The target was a cell wall hydrolase SleB domain-containing protein from Panagrolaimus.

Target sequence: MPIYDVDDHDLDILRKTVFMEARGESADGQAAVVYVIVTRARLNKSYWGGSKIADVCLKPGQFECWNSSTNIDTQSQEYKNVENIVNDVIFYNEAFKEHDDGSDHYNNPDKEGYREWTNNCDKTKKIGGYQFYKTKPGF

Starting minibinder sequence: DAEELLAILALLRVLAEADEVDPETLERVFRKLVKYFKRLKAESGGGDRSRARDIFREAMRYYERLFLRVQRARRRRRRR

This is the structural model for those sequences.
């Protein structure tokens, strides 16, 4: 069985979050975002929403996509592609396993620059416009 | 090979009809599915990869449903 404790609600929210956050990104970029979310759930920090994947995605202030209307066209090919990536990570957990590297943050530095919180992290990889980060030990 | 992937798909279809599915059995079936898919990809050299991918995706849909069923049963049996 996959190591992730997921239910129907978790999958629905996870798919929508990745779609809104990364729908224009490559399969690798989308998978890397999934691994950030599941890493946060595994680390189980209250400031990230705890250990349930849906709660991590919905934690106020963490994923800006949830601040507005969520009328998503789940029949679109773009959504179906994201759905396949999420399912591959959650259930298969082999196709994109190189992205399970402990990254717990990402941003788009071309749009956002580097923020003060990035000083508490090590850069792990860059995929497309997204820079990924892992929180340093002790922070 | 493809025959082994088809056998796994058939097994998952049978398990989907069962009243109960042992979580350890489901995990073993999943690990075999992944193993045979990886082997078929490596040995095919890109030949009939579309067919192998389609079989794998179909099997994964059955696996997802079974996994969620097992999870619901586990939640119902958790301490009250």
């Amino acid at each position: 069985m996959p190591i992730y404790d997921v239910d129907d609600h978790d999958l629905d929210i996870l798919r929508k979050t990745v779609f809104m956050e990364a729908r224009g990104e490559s399969a690798d970029g989308q998978a890397a975002v999934v691994y950030v979310i599941v890493t946060r759930a595994r680390l189980n920090k209250s400031y990230w929403g705890g250990s349930k994947i849906a709660d991590v995605c919905l934690k106020p202030g963490q994923f800006e996509c949830w601040n507005s209307s969520t009328n998503i066209d789940t029949q679109s090919q773009e959504y179906k592609n994201v759905e396949n990536i999420v399912n591959d990570v959650i259930f298969y957990n082999e196709a994109f396993k190189e992205h399970d590297d402990g990254s717990d943050h990402y941003n788009n530095p071309d749009k956002e620059g580097y923020r003060e919180w990035t000083n508490n992290c090590d850069k792990t990889k860059k995929i497309g416009g997204y820079q990924f980060y892992k929180t340093k030990p002790g922070f | 090979d493809a025959e082994e992937l088809l056998a796994i798909l058939a097994l998952l279809r049978v398990l989907a009809e069962a009243d109960e599915v042992d979580p350890e059995t489901l995990e073993r079936v999943f690990r075999k599915l992944v193993k045979y898919f990886k082997r078929l990809k490596a040995e095919s050299g890109g030949g009939d990869r579309s067919r192998a991918r389609d079989i794998f995706r179909e099997a994964m849909r059955y696996y997802e449903r079974l996994f969620l069923r097992v999870q619901r049963a586990r939640r119902r049996r958790r301490r009250r």

All structures and outcomes described here were computed, not measured in an experiment.

## Variant 1: position 61

The swap p.Arg61Lys, in the binder's third helix, was predicted to boost binding. The starting design had no reliable placement on the target, whereas this variant settled with Lys61 just grazing target Asn84. Lysine keeps the positive charge on a smaller tip, but so faint a contact did not explain the gain. The variant became the current lead.

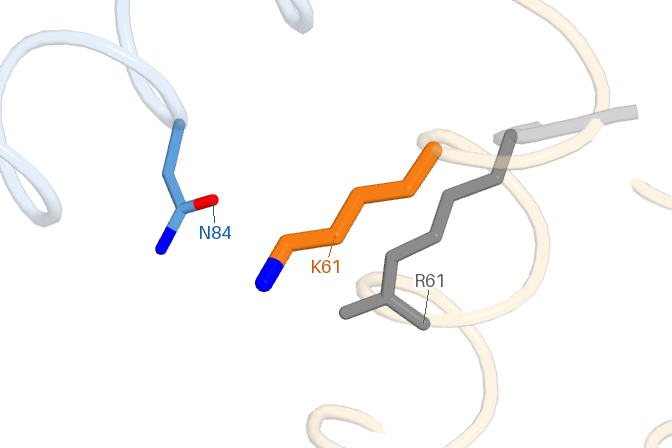
The swap p.Arg61Lys near target Asn84, with the old side chain in gray, the new one in orange and target residues in blue. Each close-up shows one of several predicted models, with close polar atoms joined by dashes; a bond that most other predictions lack is treated as absent in the text.

## Variant 2: positions 68, 74 and 75

With p.Leu68Asn + p.Arg74Tyr + p.Arg75Gln, all in helix 3, the modelled interface deteriorated sharply. In the current lead, Leu68 lay against target Asp7, Asp8 and Leu11, Arg75 brushed target Val6 and Asp7, and Arg74 had no lasting partner. The variant could not be placed with confidence. Losing a hydrophobic side chain or positive charge near this acidic stretch could each have contributed.

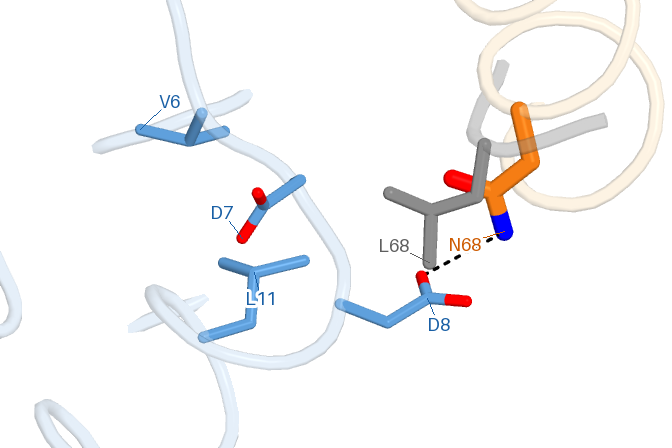
The swap p.Leu68Asn beside target Val6, Asp7, Asp8 and Leu11.

## Variant 3: position 27

In helix 2, p.Glu27Ala was predicted to be harmful. Glu27 had rested against target Met1, and with alanine the binder's position became uncertain. The longer side chain may have helped hold the target's amino terminus.

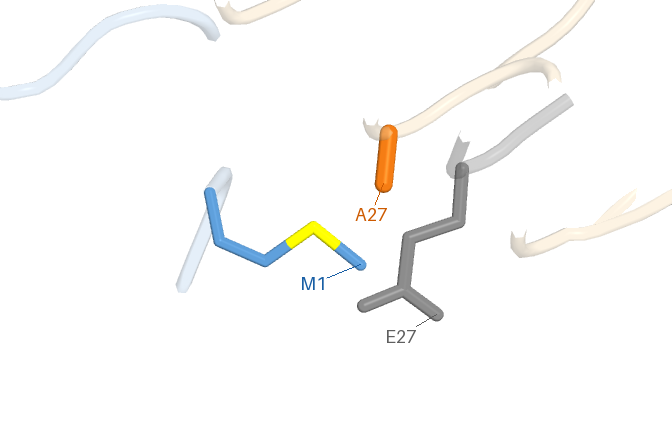
The swap p.Glu27Ala next to target Met1.

## Variant 4: position 57

The helix 3 swap p.Arg57Pro was predicted to diminish binding. Arg57 had leaned on target Asn84 and formed a salt bridge with target Asp88, and no dependable complex emerged without it. Proline cannot pair with a carboxylate, and it may also have distorted the helix because it lacks a backbone amide hydrogen.

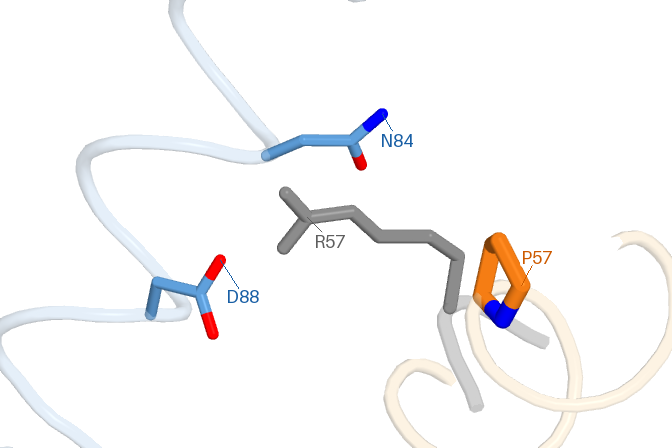
The swap p.Arg57Pro facing target Asn84 and Asp88.

## Variant 5: position 68

The modelled interface deteriorated with p.Leu68Val, and the binder lost its defined position. Valine is hydrophobic like leucine, but it is shorter and branches at the beta carbon, which helices tolerate less well. It probably could not reproduce leucine's fit against target Asp7, Asp8 and Leu11.

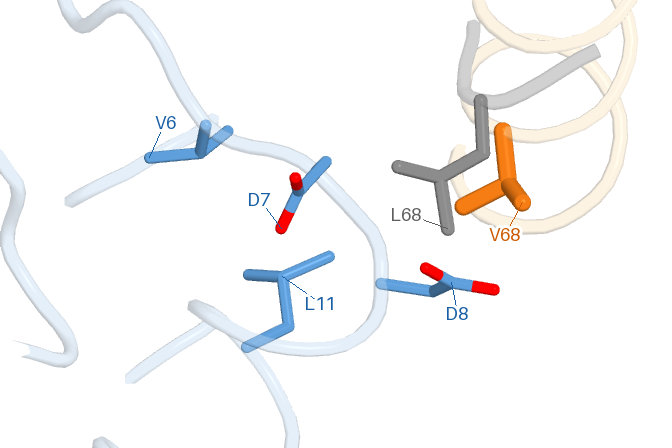
The swap p.Leu68Val with target Val6, Asp7, Asp8 and Leu11.

## Variant 6: position 57

The swap p.Arg57Ile was predicted to be harmful, leaving no trustworthy arrangement of the two proteins. Isoleucine spares the backbone amide, yet like proline it offers no polar group to target Asn84 or Asp88. Together, these variants suggested that Asp88 needed a charged or hydrogen-bonding partner.

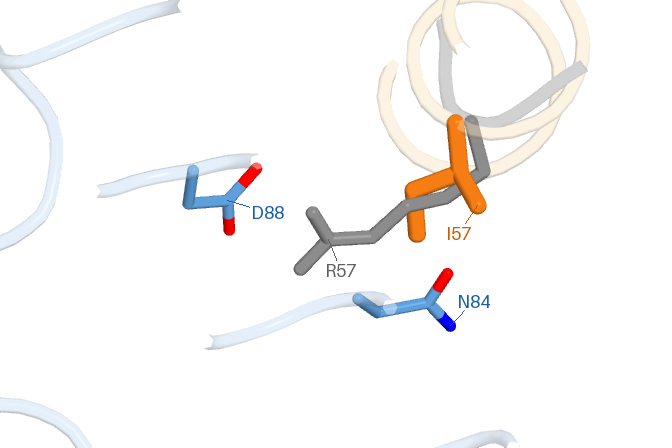
The swap p.Arg57Ile near target Asn84 and Asp88, with the variant laid onto the earlier design's pose.

## Variant 7: position 60

Introducing p.Met60Phe into helix 3 was predicted to diminish binding. Met60 had nestled against target Asn87 and Phe91, but the variant found no clear placement. A rigid aromatic ring may have been too bulky for the space that methionine occupied.

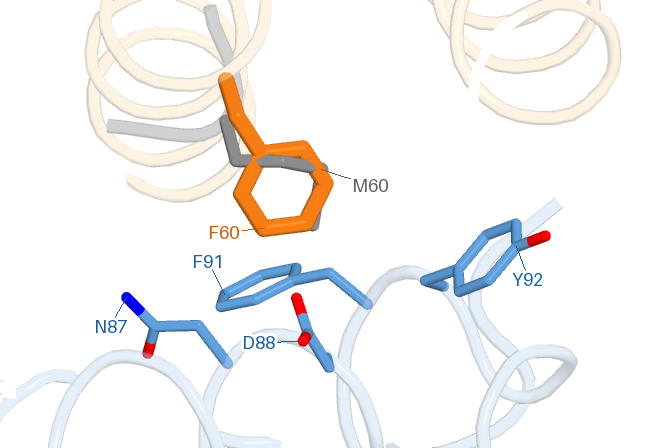
The swap p.Met60Phe among target Asn87, Asp88, Phe91 and Tyr92.

## Variant 8: position 60

With p.Met60Val, the modelled interface deteriorated and the docking was again unresolved. The short, beta-branched valine may have fallen short of target Asn87 and Phe91. Size and shape appeared to matter here as well as hydrophobicity.

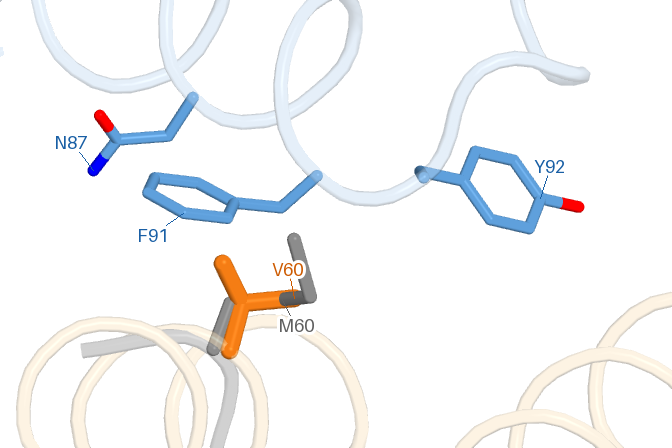
The swap p.Met60Val near target Asn87, Phe91 and Tyr92.

## Variant 9: position 68

The swap p.Leu68Ile was predicted to be harmful, and it gave no convincing complex. Isoleucine matches leucine in size but shares valine's beta branch. Leucine's shape or its greater ease in a helix therefore seemed important for the fit against target Asp7, Asp8 and Leu11.

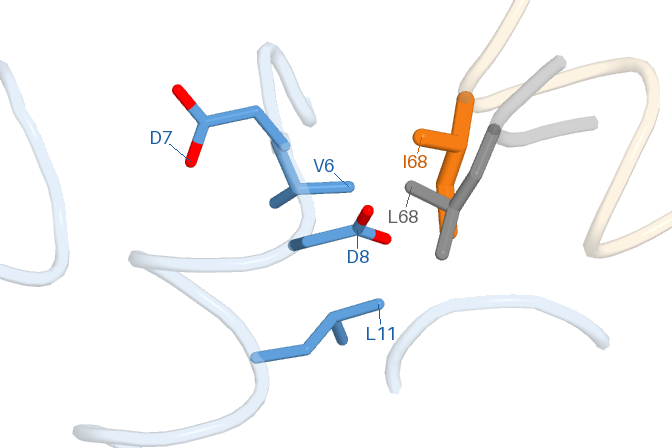
The swap p.Leu68Ile alongside target Val6, Asp7, Asp8 and Leu11.

## Variant 10: positions 57, 64 and 67

The helix 3 combination p.Arg57His + p.Glu64Ala + p.Phe67Tyr was predicted to boost binding greatly. His57 stayed against target Asn84 and replaced the salt bridge to target Asp88 with a hydrogen bond. Ala64 still touched target Phe91, but gave up glutamate's contact with target Leu11, salt bridge to Arg15 and hydrogen bond to Asn87. Tyr67 lay against target Pro2 and Phe91, as phenylalanine had.

In helix 2, Glu27 gained a hydrogen bond to the backbone of target Met1, and Lys38 shifted its packing from target Glu94 to Tyr92. A small, helix-favoring alanine may have seated better against Phe91 than a charged glutamate, although no swap could be credited alone. All three were carried forward in the new current lead.

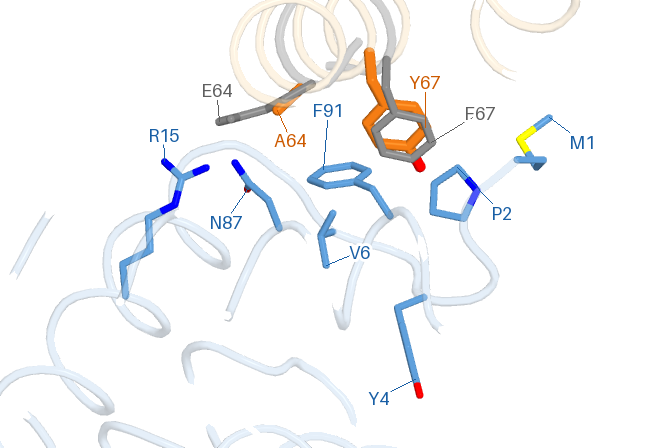
The swaps p.Phe67Tyr and p.Glu64Ala with target Met1, Pro2, Tyr4, Val6, Arg15, Asn87 and Phe91.

## Variant 11: positions 34, 56 and 68

The combination p.Val34Leu + p.Phe56Tyr + p.Leu68Asn was predicted to be very harmful. Val34 in helix 2 and Phe56 in helix 3 had both pressed on target Tyr92, while Leu68 covered target Asp7, Asp8 and Leu11. The variant had no reliable placement. Crowding at Tyr92 and lost hydrophobic contact at Leu11 were both plausible causes, but could not be separated.

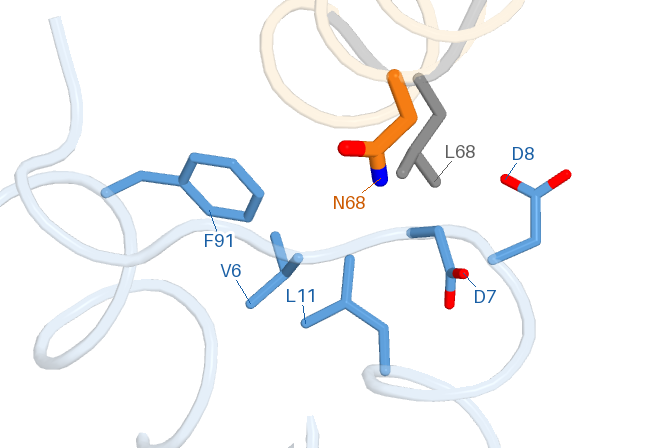
The swap p.Leu68Asn near target Val6, Asp7, Asp8, Leu11 and Phe91, with the variant laid onto the earlier design's pose.

## Variant 12: position 56

The modelled interface deteriorated markedly with p.Phe56Leu. Whereas phenylalanine had rested on target Tyr92, leucine made no consistent contact. New packing of binder Phe30 on target Met1 and Phe91, and of binder Phe37 on target Asp88, did not compensate. Leucine probably lacked the reach and broad face of the ring.

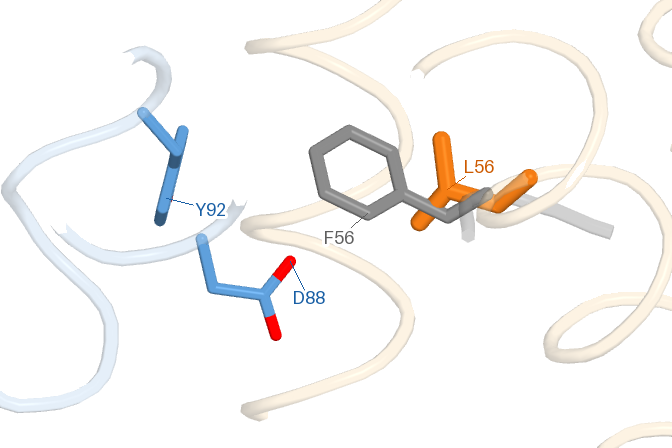
The swap p.Phe56Leu beside target Asp88 and Tyr92.

## Variant 13: position 34

The swap p.Val34Met was predicted to diminish binding severely. Valine had fitted against target Tyr92, but with methionine the complex was no longer well defined. The longer side chain may have overfilled a snug space between helix 2 and the tyrosine ring.

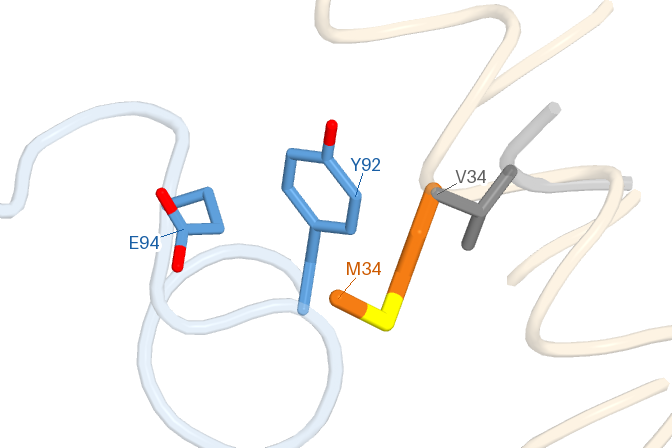
The swap p.Val34Met near target Tyr92 and Glu94.

## Variant 14: positions 34, 57 and 71

Together, p.Val34Thr + p.His57Phe + p.Gln71Asp were predicted to be highly harmful, and the binder's position became uncertain. Threonine added a hydroxyl where valine had met target Tyr92. Phenylalanine could not supply histidine's hydrogen bond to target Asp88. Aspartate put a negative charge in helix 3 where Gln71 had skimmed target Asp5. Any of these could have contributed.

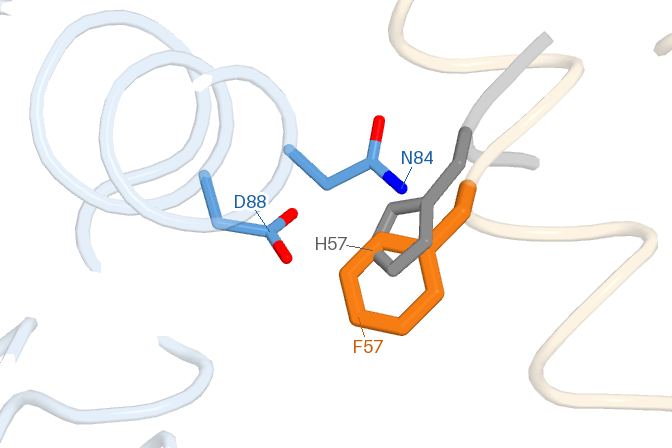
The swap p.His57Phe opposite target Asn84 and Asp88.

## Variant 15: position 41

In helix 2, p.Lys41Val was predicted to be harmless, leaving the design about level with the current lead. Lys41 had only grazed target Tyr92, and valine made no regular contact, so this position seemed peripheral. The swap was not retained.

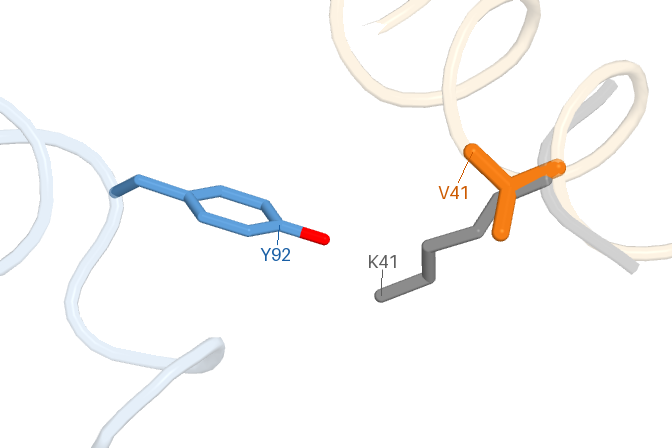
The swap p.Lys41Val near target Tyr92.

## Variant 16: position 60

The modelled interface improved with p.Met60Leu. Leucine kept methionine's contact with target Asn87 but not with Phe91, and binder His57 now packed against target Asp88. Leucine is close to methionine in size and lacks both phenylalanine's ring and valine's beta branch, which may have let the helix settle more closely. This variant became the current lead.

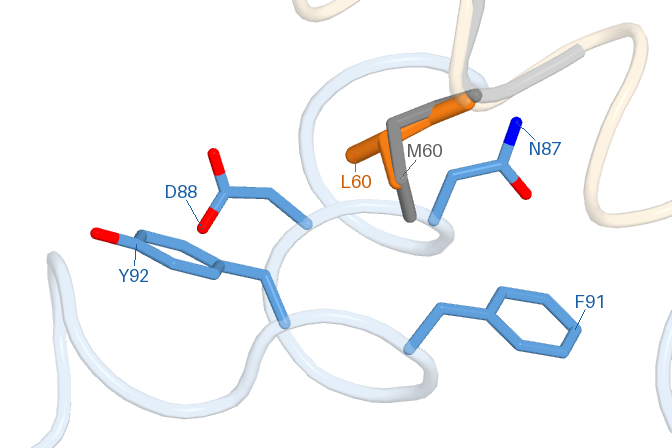
The swap p.Met60Leu among target Asn87, Asp88, Phe91 and Tyr92.

## Variant 17: position 56

The swap p.Phe56His was predicted to diminish binding sharply. Histidine stayed against target Tyr92 and formed a hydrogen bond to target Asp88, but binder His57 lost its own bond to that aspartate. Binder Lys38 also lost its packing on Tyr92 and its salt bridge to target Glu94. New contacts from binder Phe30 to target Met1 and from binder Leu60 to Tyr92 did not make up for this. The polar ring may have competed with its neighbor for Asp88.

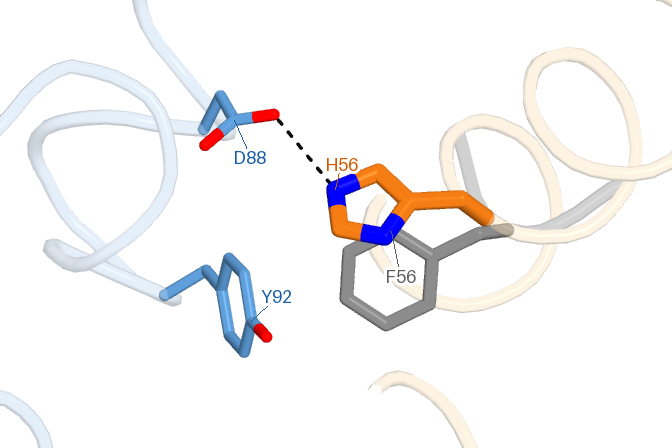
The swap p.Phe56His with target Asp88 and Tyr92.

## Variant 18: positions 27, 34 and 63

With p.Glu27Ala + p.Val34Ala + p.Tyr63Phe, the modelled interface deteriorated greatly. Ala27 still met target Met1, but Ala34 scarcely reached target Tyr92, and residue 63 in helix 3 moved from target Phe91 to Pro2. Binder Phe30 gained contacts with target Met1, Pro2 and Tyr92. Meanwhile, binder Lys38 let go of Tyr92 and Glu94, and binder His57 no longer packed on Asp88. The smaller side chains may have allowed the binder to shift, though no single swap could be blamed.

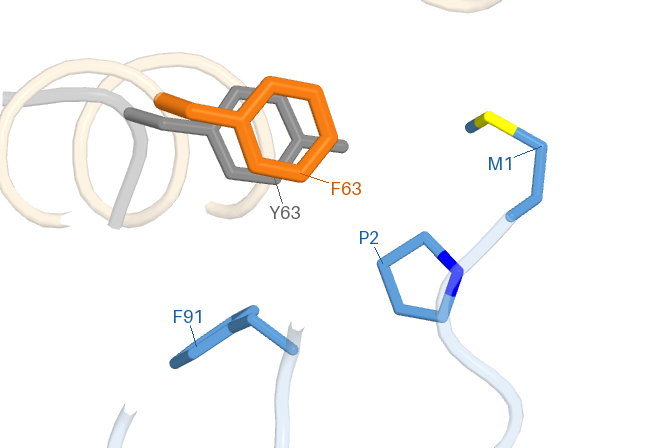
The swap p.Tyr63Phe near target Met1, Pro2 and Phe91.

## The final design and the target's preferences

The best design overall was variant 16, which carried p.Arg57His + p.Met60Leu + p.Arg61Lys + p.Glu64Ala + p.Phe67Tyr. Its interface was modelled with confidence, and it was predicted to bind far better than the starting design.

Final sequence: DAEELLAILALLRVLAEADEVDPETLERVFRKLVKYFKRLKAESGGGDRSRARDIFHEALKYYARLYLRVQRARRRRRRR

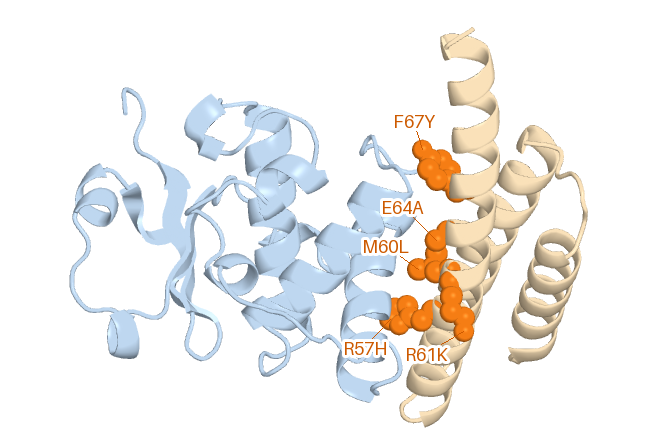
The whole final complex, with the target in pale blue, the binder in pale orange and the side chains that differ from the start as orange spheres.

The predictions favored a closely fitted, largely hydrophobic surface around target Phe91 and Tyr92. Binder Val34, Phe37, Lys38 and Phe56 surrounded Tyr92, with a compact nonpolar side chain preferred at 34 and a nonpolar aromatic ring at 56. Binder Tyr63, Ala64 and Tyr67 covered Phe91, and Tyr67 also reached target Met1 and Pro2. Leucine was favored at both 60, against target Asn87, and 68, against target Asp7, Asp8 and Leu11.

Around this core, the models favored a hydrogen-bond donor at binder position 57 for target Asp88, and glutamate over alanine at 27 beside target Met1. Binder Lys38, Arg72 and Arg75 formed salt bridges with target Glu94, Asp8 and Asp5, respectively, although none was tested alone.

The predictions argued against beta-branched residues at binder positions 60 and 68, phenylalanine at 60, methionine at 34, leucine or histidine at 56, and side chains at 57 that cannot hydrogen bond to target Asp88.